# Designing a minibinder against arsenate reductase

A helix-borne tyrosine, offering both an aromatic ring and a hydroxyl group, marked the binding site on this arsenate reductase from Flammeovirgaceae. It shared the site with a second tyrosine, an isoleucine, a methionine and several polar or charged residues.

Target sequence: MKNEILFVYNSNKHEDKKALGYVKTMQHHKVKEFDVQKDIFTELQLLEIAQKLGASPEILMDKTSDIFKQNFKGKDLSTSDIPTVLRENTDLISTPILIYHDRAKILASGYELIKDDMDEKHIKVKDSVSDGEK

Starting minibinder, 73 residues: SAEEVRRENREKLEILIPYARRILKAKGFSVKSGDPDGEIDEELMKEMAPEAFEDYQESKAALEKLEAEAKNQ

This is the structural model for those sequences.
Amino acid sequence: MKNEILFVYNSNKHEDKKALGYVKTMQHHKVKEFDVQKDIFTELQLLEIAQKLGASPEILMDKTSDIFKQNFKGKDLSTSDIPTVLRENTDLISTPILIYHDRAKILASGYELIKDDMDEKHIKVKDSVSDGEK
Amino acid sequence: SAEEVRRENREKLEILIPYARRILKAKGFSVKSGDPDGEIDEELMKEMAPEAFEDYQESKAALEKLEAEAKNQ
């Protein structure tokens, strides 16, 4: 079966662009790109992403970002306000996000994807008794 | 600690170099029999696997810095 991935990233973030580069080189994937700086999610789309992450919409607020620390840290936002805040402040959105079918994952870096891919091939070799792992 | 940083950067290079070799091979570049596994043409890597080149250079530079600091002690 073809694997189709929606990759949500911020083109202002260098690490997101590097992660996109890694994802595009992975074999047997179709990658649909969503740059939060060029397109705007609807509030419904943001809620759907949070559902796929298995969390409340607060997970989509990047608490490590400068905009969070400067403008939102210590403020009490209702959950219902968060989609609007994210649409108005795209650098606040926790990116990159890899979305596949009914699941989503916020990535720390694209290197994680490459490491996992390379480790998966290594793990298949280690299933051999000659590796001495067991 | 310095030992942890060294280990992390060596591990990163051990992933990024074979990754870049795989990308070069998929793009039709041969790996010459005289080239040891784990060495890579940096200009070719920069051109053909730019997504990995910066992490490669950063890890390489971090290891070089740690070795230079160890020699100054």

Every structure described here, and every gain, loss or lack of change in binding, was computed rather than measured.

In the starting model, binder helix 1 lay against target Tyr111, Ile114, Lys115 and Met118 and reached across to Tyr22 and Thr25. Binder helix 3 met target His14, Lys18, Gly21 and Tyr22. A script chose the swaps, making each variant from the best design so far, called the parent.

1. Relative to the parent, E11Q with E54Q weakened the predicted association with the target. Binder Glu11, on helix 1, had only grazed target Tyr111 and Lys115, whereas Glu54, on helix 3, had formed a hydrogen bond to target His14 and a salt bridge with Lys18. Glutamine can still hydrogen-bond but carries no charge, so losing the salt bridge was a plausible cause. The variant could not be placed reliably on the target, however, and neither swap was isolated.

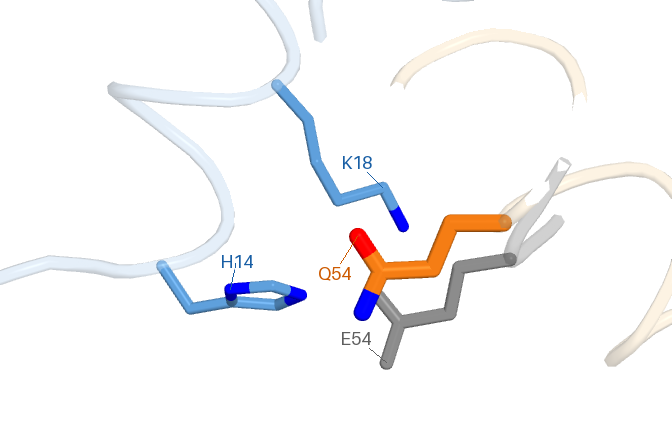
E54Q overlaid on the parent's pose near target His14 and Lys18, with the old side chain in gray, the new one in orange and target residues in blue. These views use one predicted model apiece and draw its polar contacts as dashes; the discussion ignores those that don't recur across predictions.

2. I15L, R22E and D55A: predicted binding deteriorated versus the parent. On binder helix 1, Ile15 had nestled among target Tyr111, Ile114, Lys115 and Met118, and Arg22 had paired with target Asp117. On helix 3, Asp55 had made a salt bridge with target Lys18 and a hydrogen bond to Tyr22. No dependable pose emerged, so the altered shape, the reversed charge or the missing carboxylate could each have been responsible.

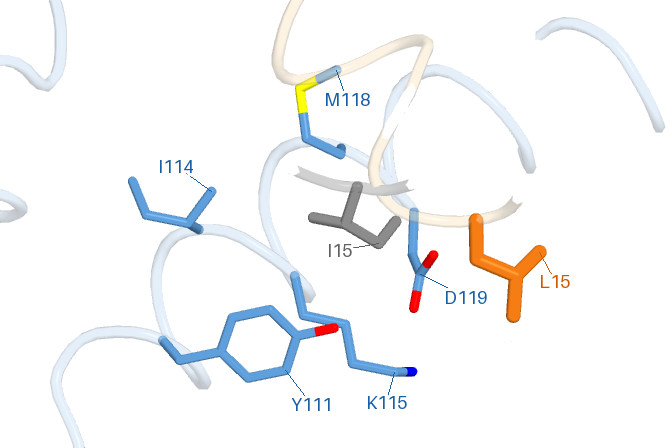
I15L overlaid on the parent's pose, with target Tyr111, Ile114, Lys115, Met118 and Asp119.

3. When P18R was introduced, the prediction was looser binding. Binder Pro18, in helix 1, had made only glancing contact with target Met118. Replacing a proline often steadies a helix, but this variant had no well-defined position on the target, and the contacts did not explain the loss.

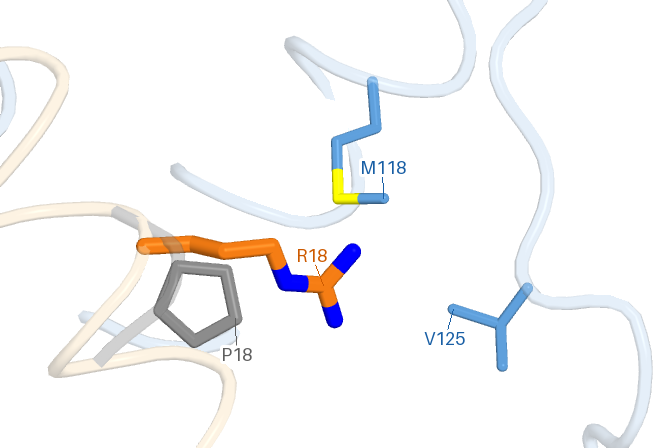
P18R with target Met118 and Val125.

4. With I15M, A52V and E54R, the modelled association seemed to deteriorate. Flexible methionine replaced binder Ile15 in the patch around target Tyr111, and valine enlarged binder Ala52, which had brushed target Tyr22 from helix 3. Arginine put a positive charge where binder Glu54 had paired with target Lys18. Repulsion was a reasonable suspect, although the pose was too uncertain to confirm it.

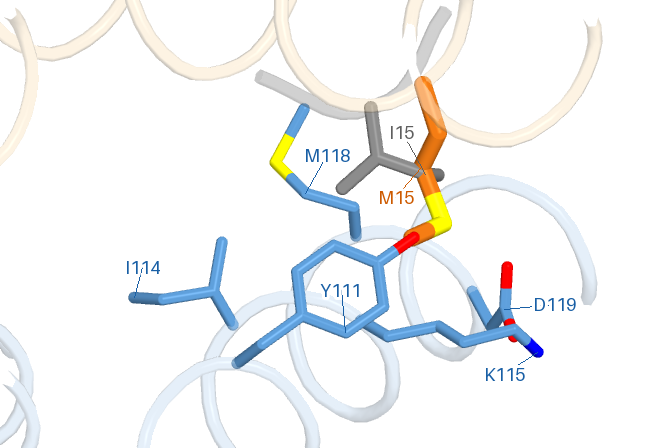
I15M overlaid on the parent's pose, with target Tyr111, Ile114, Lys115, Met118 and Asp119.

5. Compared with the parent, K12E with I15T weakened the computed association. Binder Lys12 and Ile15 had both rested against target Tyr111 from helix 1. Glutamate offers a ring less hydrocarbon than lysine does, and threonine is smaller and more polar than isoleucine, so the pair may have eroded nonpolar packing. No trustworthy pose was found, and the starting design remained the parent.

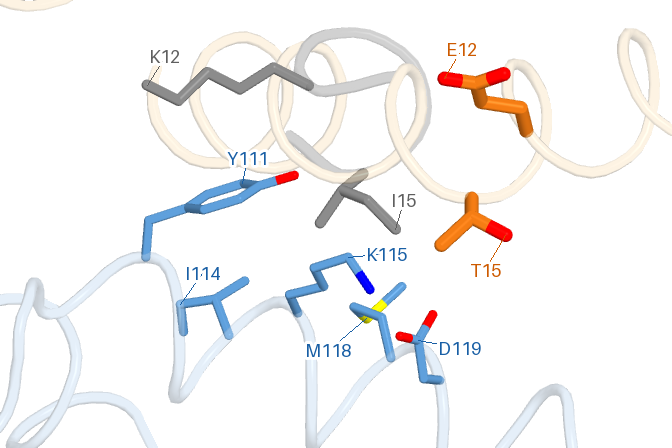
I15T and K12E overlaid on the parent's pose, with target Tyr111, Ile114, Lys115, Met118 and Asp119.

6. L13V, P18R and E51F: predicted binding improved over the parent. Binder position 13, in helix 1, made no lasting target contact before or after, while Arg18 now packed against target Met118. On helix 3, binder Glu51 had lain against target Gly21 and Tyr22, and Phe51 kept the Gly21 contact and a backbone hydrogen bond to Tyr22. Glycine leaves an open patch on a helix that a flat ring can cover, which may have helped. Since P18R alone had been unfavorable, its effect either depended on the other swaps or was outweighed by them. All three were carried forward.

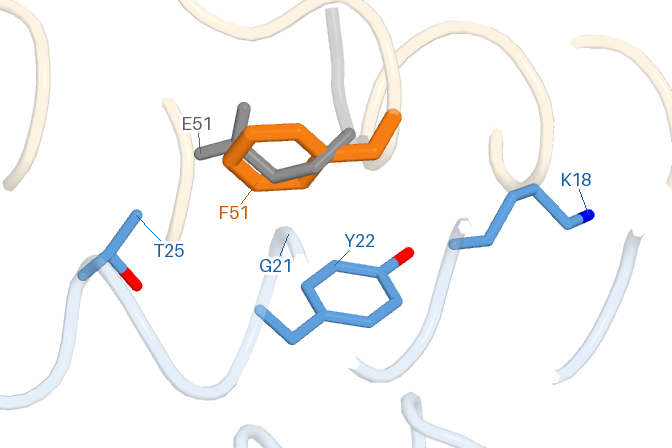
E51F with target Lys18, Gly21, Tyr22 and Thr25.

7. Introducing I15N and F51H gave much looser predicted binding. Binder Ile15 had packed against target Tyr111, Lys115 and Met118, and binder Phe51 had covered target Gly21. Both replacements were more polar and so costlier to remove from water. This may have undermined both helices' contacts at once, though the variant could not be positioned with confidence.

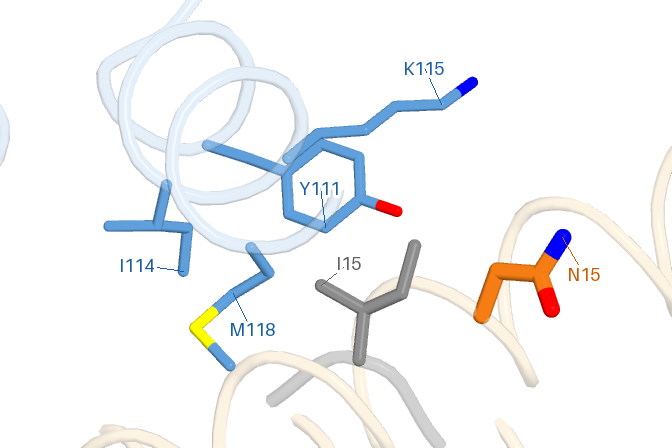
I15N overlaid on the parent's pose, with target Tyr111, Ile114, Lys115 and Met118.

8. With I23Q, the modelled association appeared to improve. Binder Gln23, on helix 1, lay against target Thr25 just as isoleucine had. An amide may suit the surroundings of a threonine hydroxyl better, but no new hydrogen bond appeared. Elsewhere, binder Glu54 came close to the like-charged target Glu15, so the contacts offered no clear reason for the gain. This variant became the parent.

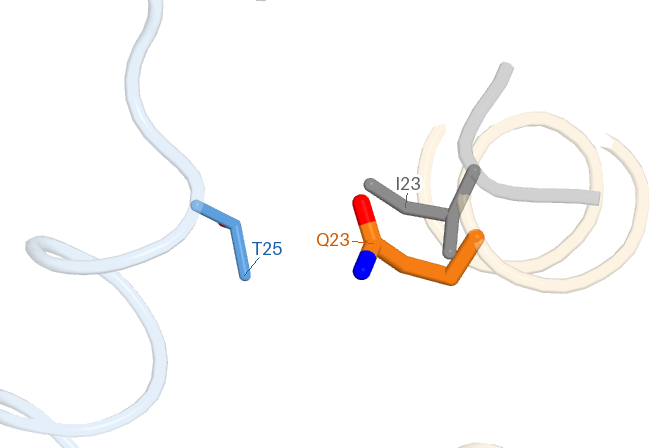
I23Q with target Thr25.

9. Relative to the parent, Q23S with E54Q greatly weakened the predicted association. Serine shortened the binder side chain that had reached target Thr25, and glutamine neutralized binder Glu54, the partner of target His14 and Lys18. No reliable pose resulted. Both variants containing E54Q had now lost ground, suggesting that the salt bridge outweighed any repulsion from target Glu15, although each included another swap.

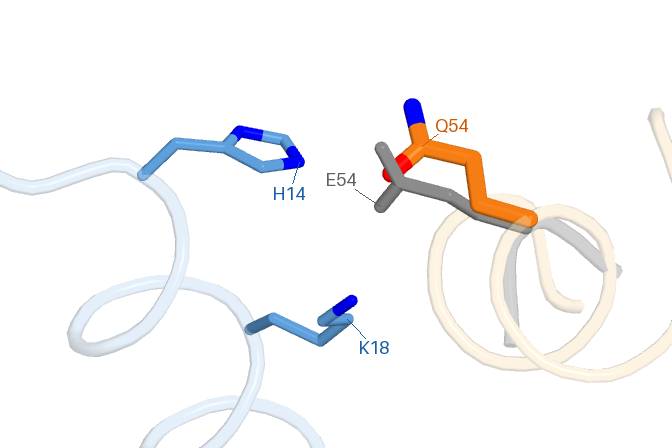
E54Q overlaid on the parent's pose, with target His14 and Lys18.

10. V5A: predicted binding held steady versus the parent. Binder position 5, early in helix 1, made no persistent contact with the target as either valine or alanine, so trimming it presumably left the interface undisturbed. The swap was not kept.

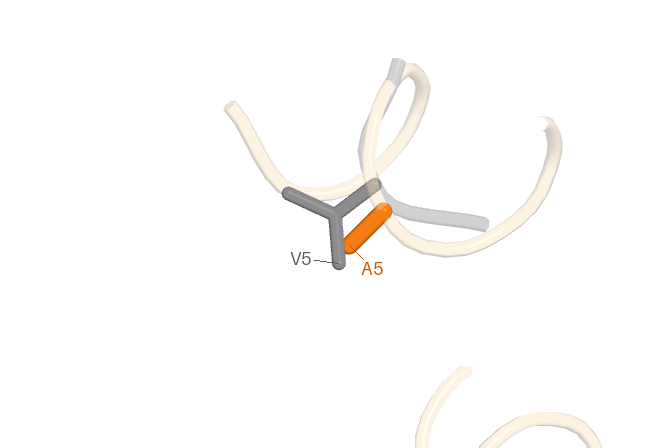
V5A with the parent overlaid on the new pose and no target residue near enough to draw.

11. When Y19F was introduced, the computed result was looser binding. Binder Tyr19, on helix 1, had packed against target Tyr22, Thr25, Ile114 and Met118 and formed a hydrogen bond to Thr25. Phenylalanine preserved all that packing but, lacking the hydroxyl, lost the hydrogen bond. This clean comparison suggested that the bond contributed beyond what the ring supplied, and tyrosine stayed.

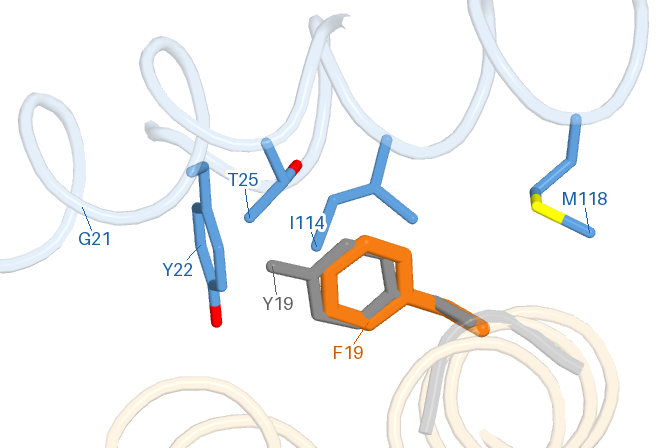
Y19F with target Gly21, Tyr22, Thr25, Ile114 and Met118.

12. With I15V, the modelled association seemed to hold. Binder Val15 still met target Tyr111, Ile114 and Met118, giving up only the contact with Lys115. Valine is a carbon smaller than isoleucine but likewise nonpolar and beta-branched, which apparently sufficed for this patch. The parent retained Ile15.

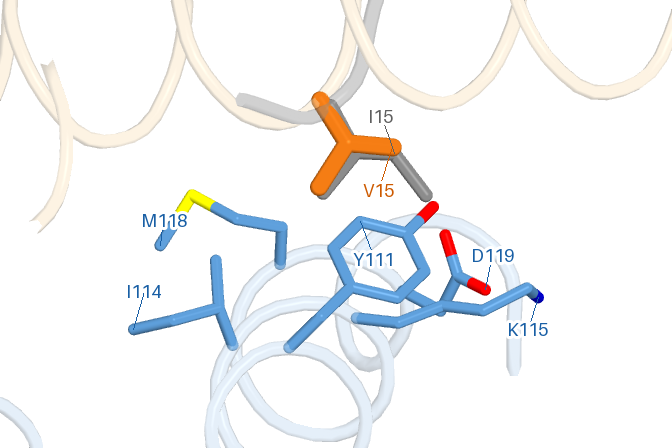
I15V with target Tyr111, Ile114, Lys115, Met118 and Asp119.

13. Compared with the parent, V5A with P36N did not appreciably alter the predicted association. Neither binder position 5 in helix 1 nor position 36 in a loop engaged the target steadily, before or after. Binder Phe51 lost a contact it had made with target His14 in the parent, at no evident cost. The parent was unchanged.

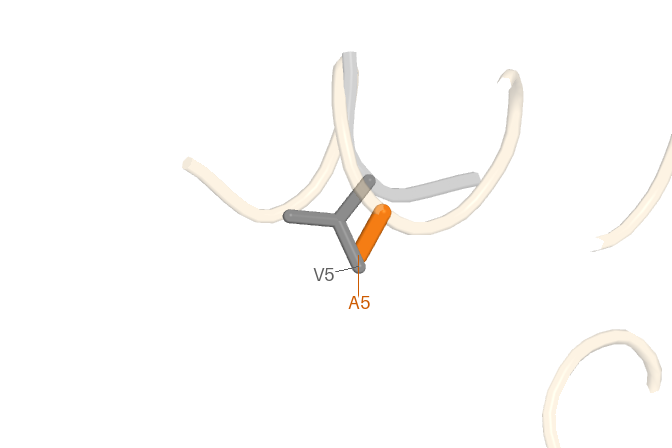
V5A with the parent superposed on the variant's pose and no target residue within drawing range.

14. P36N and A49I: predicted binding improved greatly over the parent. Both were binder loop positions without lasting target contact in either design, yet the interface shifted. Binder Arg18 gained packing against target Glu120, binder Ala52 against target Tyr22, and binder Glu54 against target Lys18. Binder Phe51 gave up contacts with target His14 and Lys17 and its backbone hydrogen bond to Tyr22. Because P36N had been neutral alongside V5A, the likelier cause was A49I or the combination. A larger nonpolar residue just before helix 3 may have adjusted how that helix sat. Both swaps were carried forward.

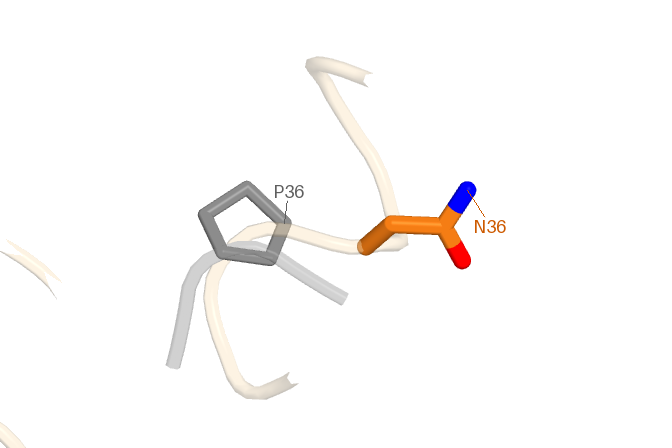
P36N with the parent overlaid on the new pose and no target residue near enough to draw.

15. Introducing E14V, M48E and S59A left predicted binding about level. These binder positions, on helices 1, 2 and 3 respectively, had no stable target contact with either side chain, which may explain their tolerance of such different chemistry. Binder Arg18 ceased to pack against target Glu120 without an apparent penalty. None of the swaps was kept.

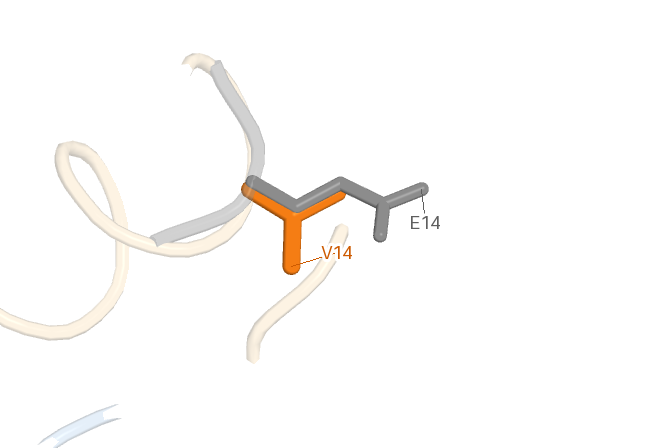
E14V, with no target residue close enough to show.

16. With E11M, A52I and D55A, the modelled association seemed to deteriorate sharply. In this parent, binder Glu11 had formed a salt bridge with target Lys121, and binder Asp55 one with target Lys18, though each also lay near a target acid. Binder Asp55 had also hydrogen-bonded to target Tyr22 and, like Ala52, packed against it. The swaps removed both carboxylates, and isoleucine may have crowded the tyrosine. The pose was uncertain, and these effects could not be separated.

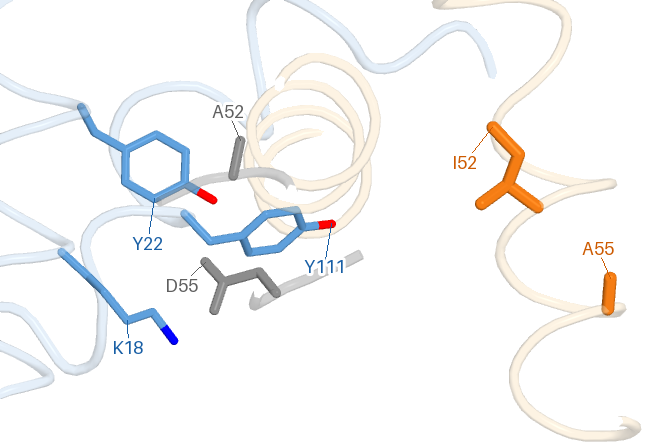
D55A and A52I overlaid on the parent's pose, with target Lys18, Tyr22 and Tyr111.

17. Relative to the parent, Y19H, F51L and A52L greatly weakened the predicted association. Binder Tyr19, Phe51 and Ala52 had all packed against target Tyr22. Histidine was probably too short to reproduce the hydrogen bond to target Thr25, Leu51 offered no flat ring to target Gly21, and Leu52 added bulk where a methyl group had fitted. With no credible pose these explanations remained inferences, and the variant was set aside.

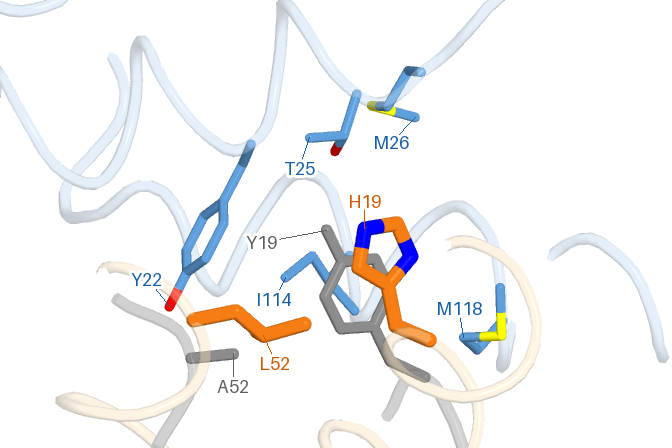
Y19H and A52L with target Tyr22, Thr25, Met26, Ile114 and Met118.

The best design overall was variant 14, which carried L13V, P18R, I23Q, P36N, A49I and E51F. Its interface was modelled with confidence, and its predicted binding was far better than that of the starting design.

Final sequence: SAEEVRRENREKVEILIRYARRQLKAKGFSVKSGDNDGEIDEELMKEMIPFAFEDYQESKAALEKLEAEAKNQ

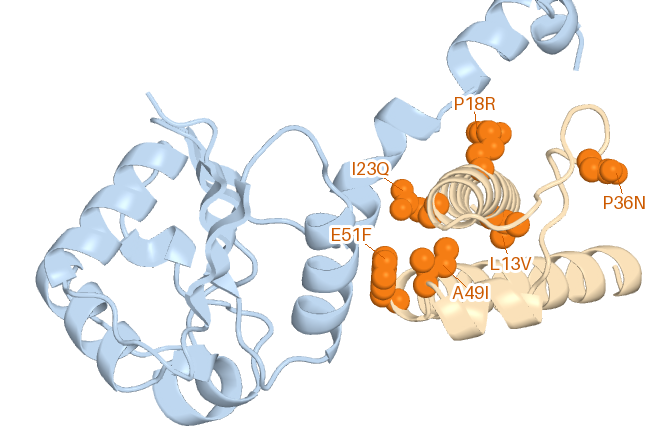
The final complex, with the target in pale blue, the binder in pale orange and the side chains that differ from the start as orange spheres.

The predictions favored a binder whose helix 1 covered target Tyr111, Ile114 and Met118 with nonpolar surface. Single swaps supported isoleucine or valine at binder position 15, tyrosine at 19 with its hydroxyl reaching target Thr25, and glutamine over isoleucine at 23. In the final model, binder Lys12 and Leu16 added packing against target Tyr111, while binder Glu11 and Arg18 formed salt bridges with target Lys121 and Glu120, respectively.

On helix 3, where the evidence came from combined swaps, the predictions favored phenylalanine at binder position 51 over target Gly21, a small residue at 52 beside target Tyr22, and acids at 54 and 55 to pair with target Lys18. They also favored binder Ile49 together with Asn36, although neither held a steady contact with the target. The changes to avoid were removal of the binder's Tyr19 hydroxyl and, less certainly, polar residues at 15, histidine or leucine at 51, added bulk at 52, and loss of negative charge at 54 or 55.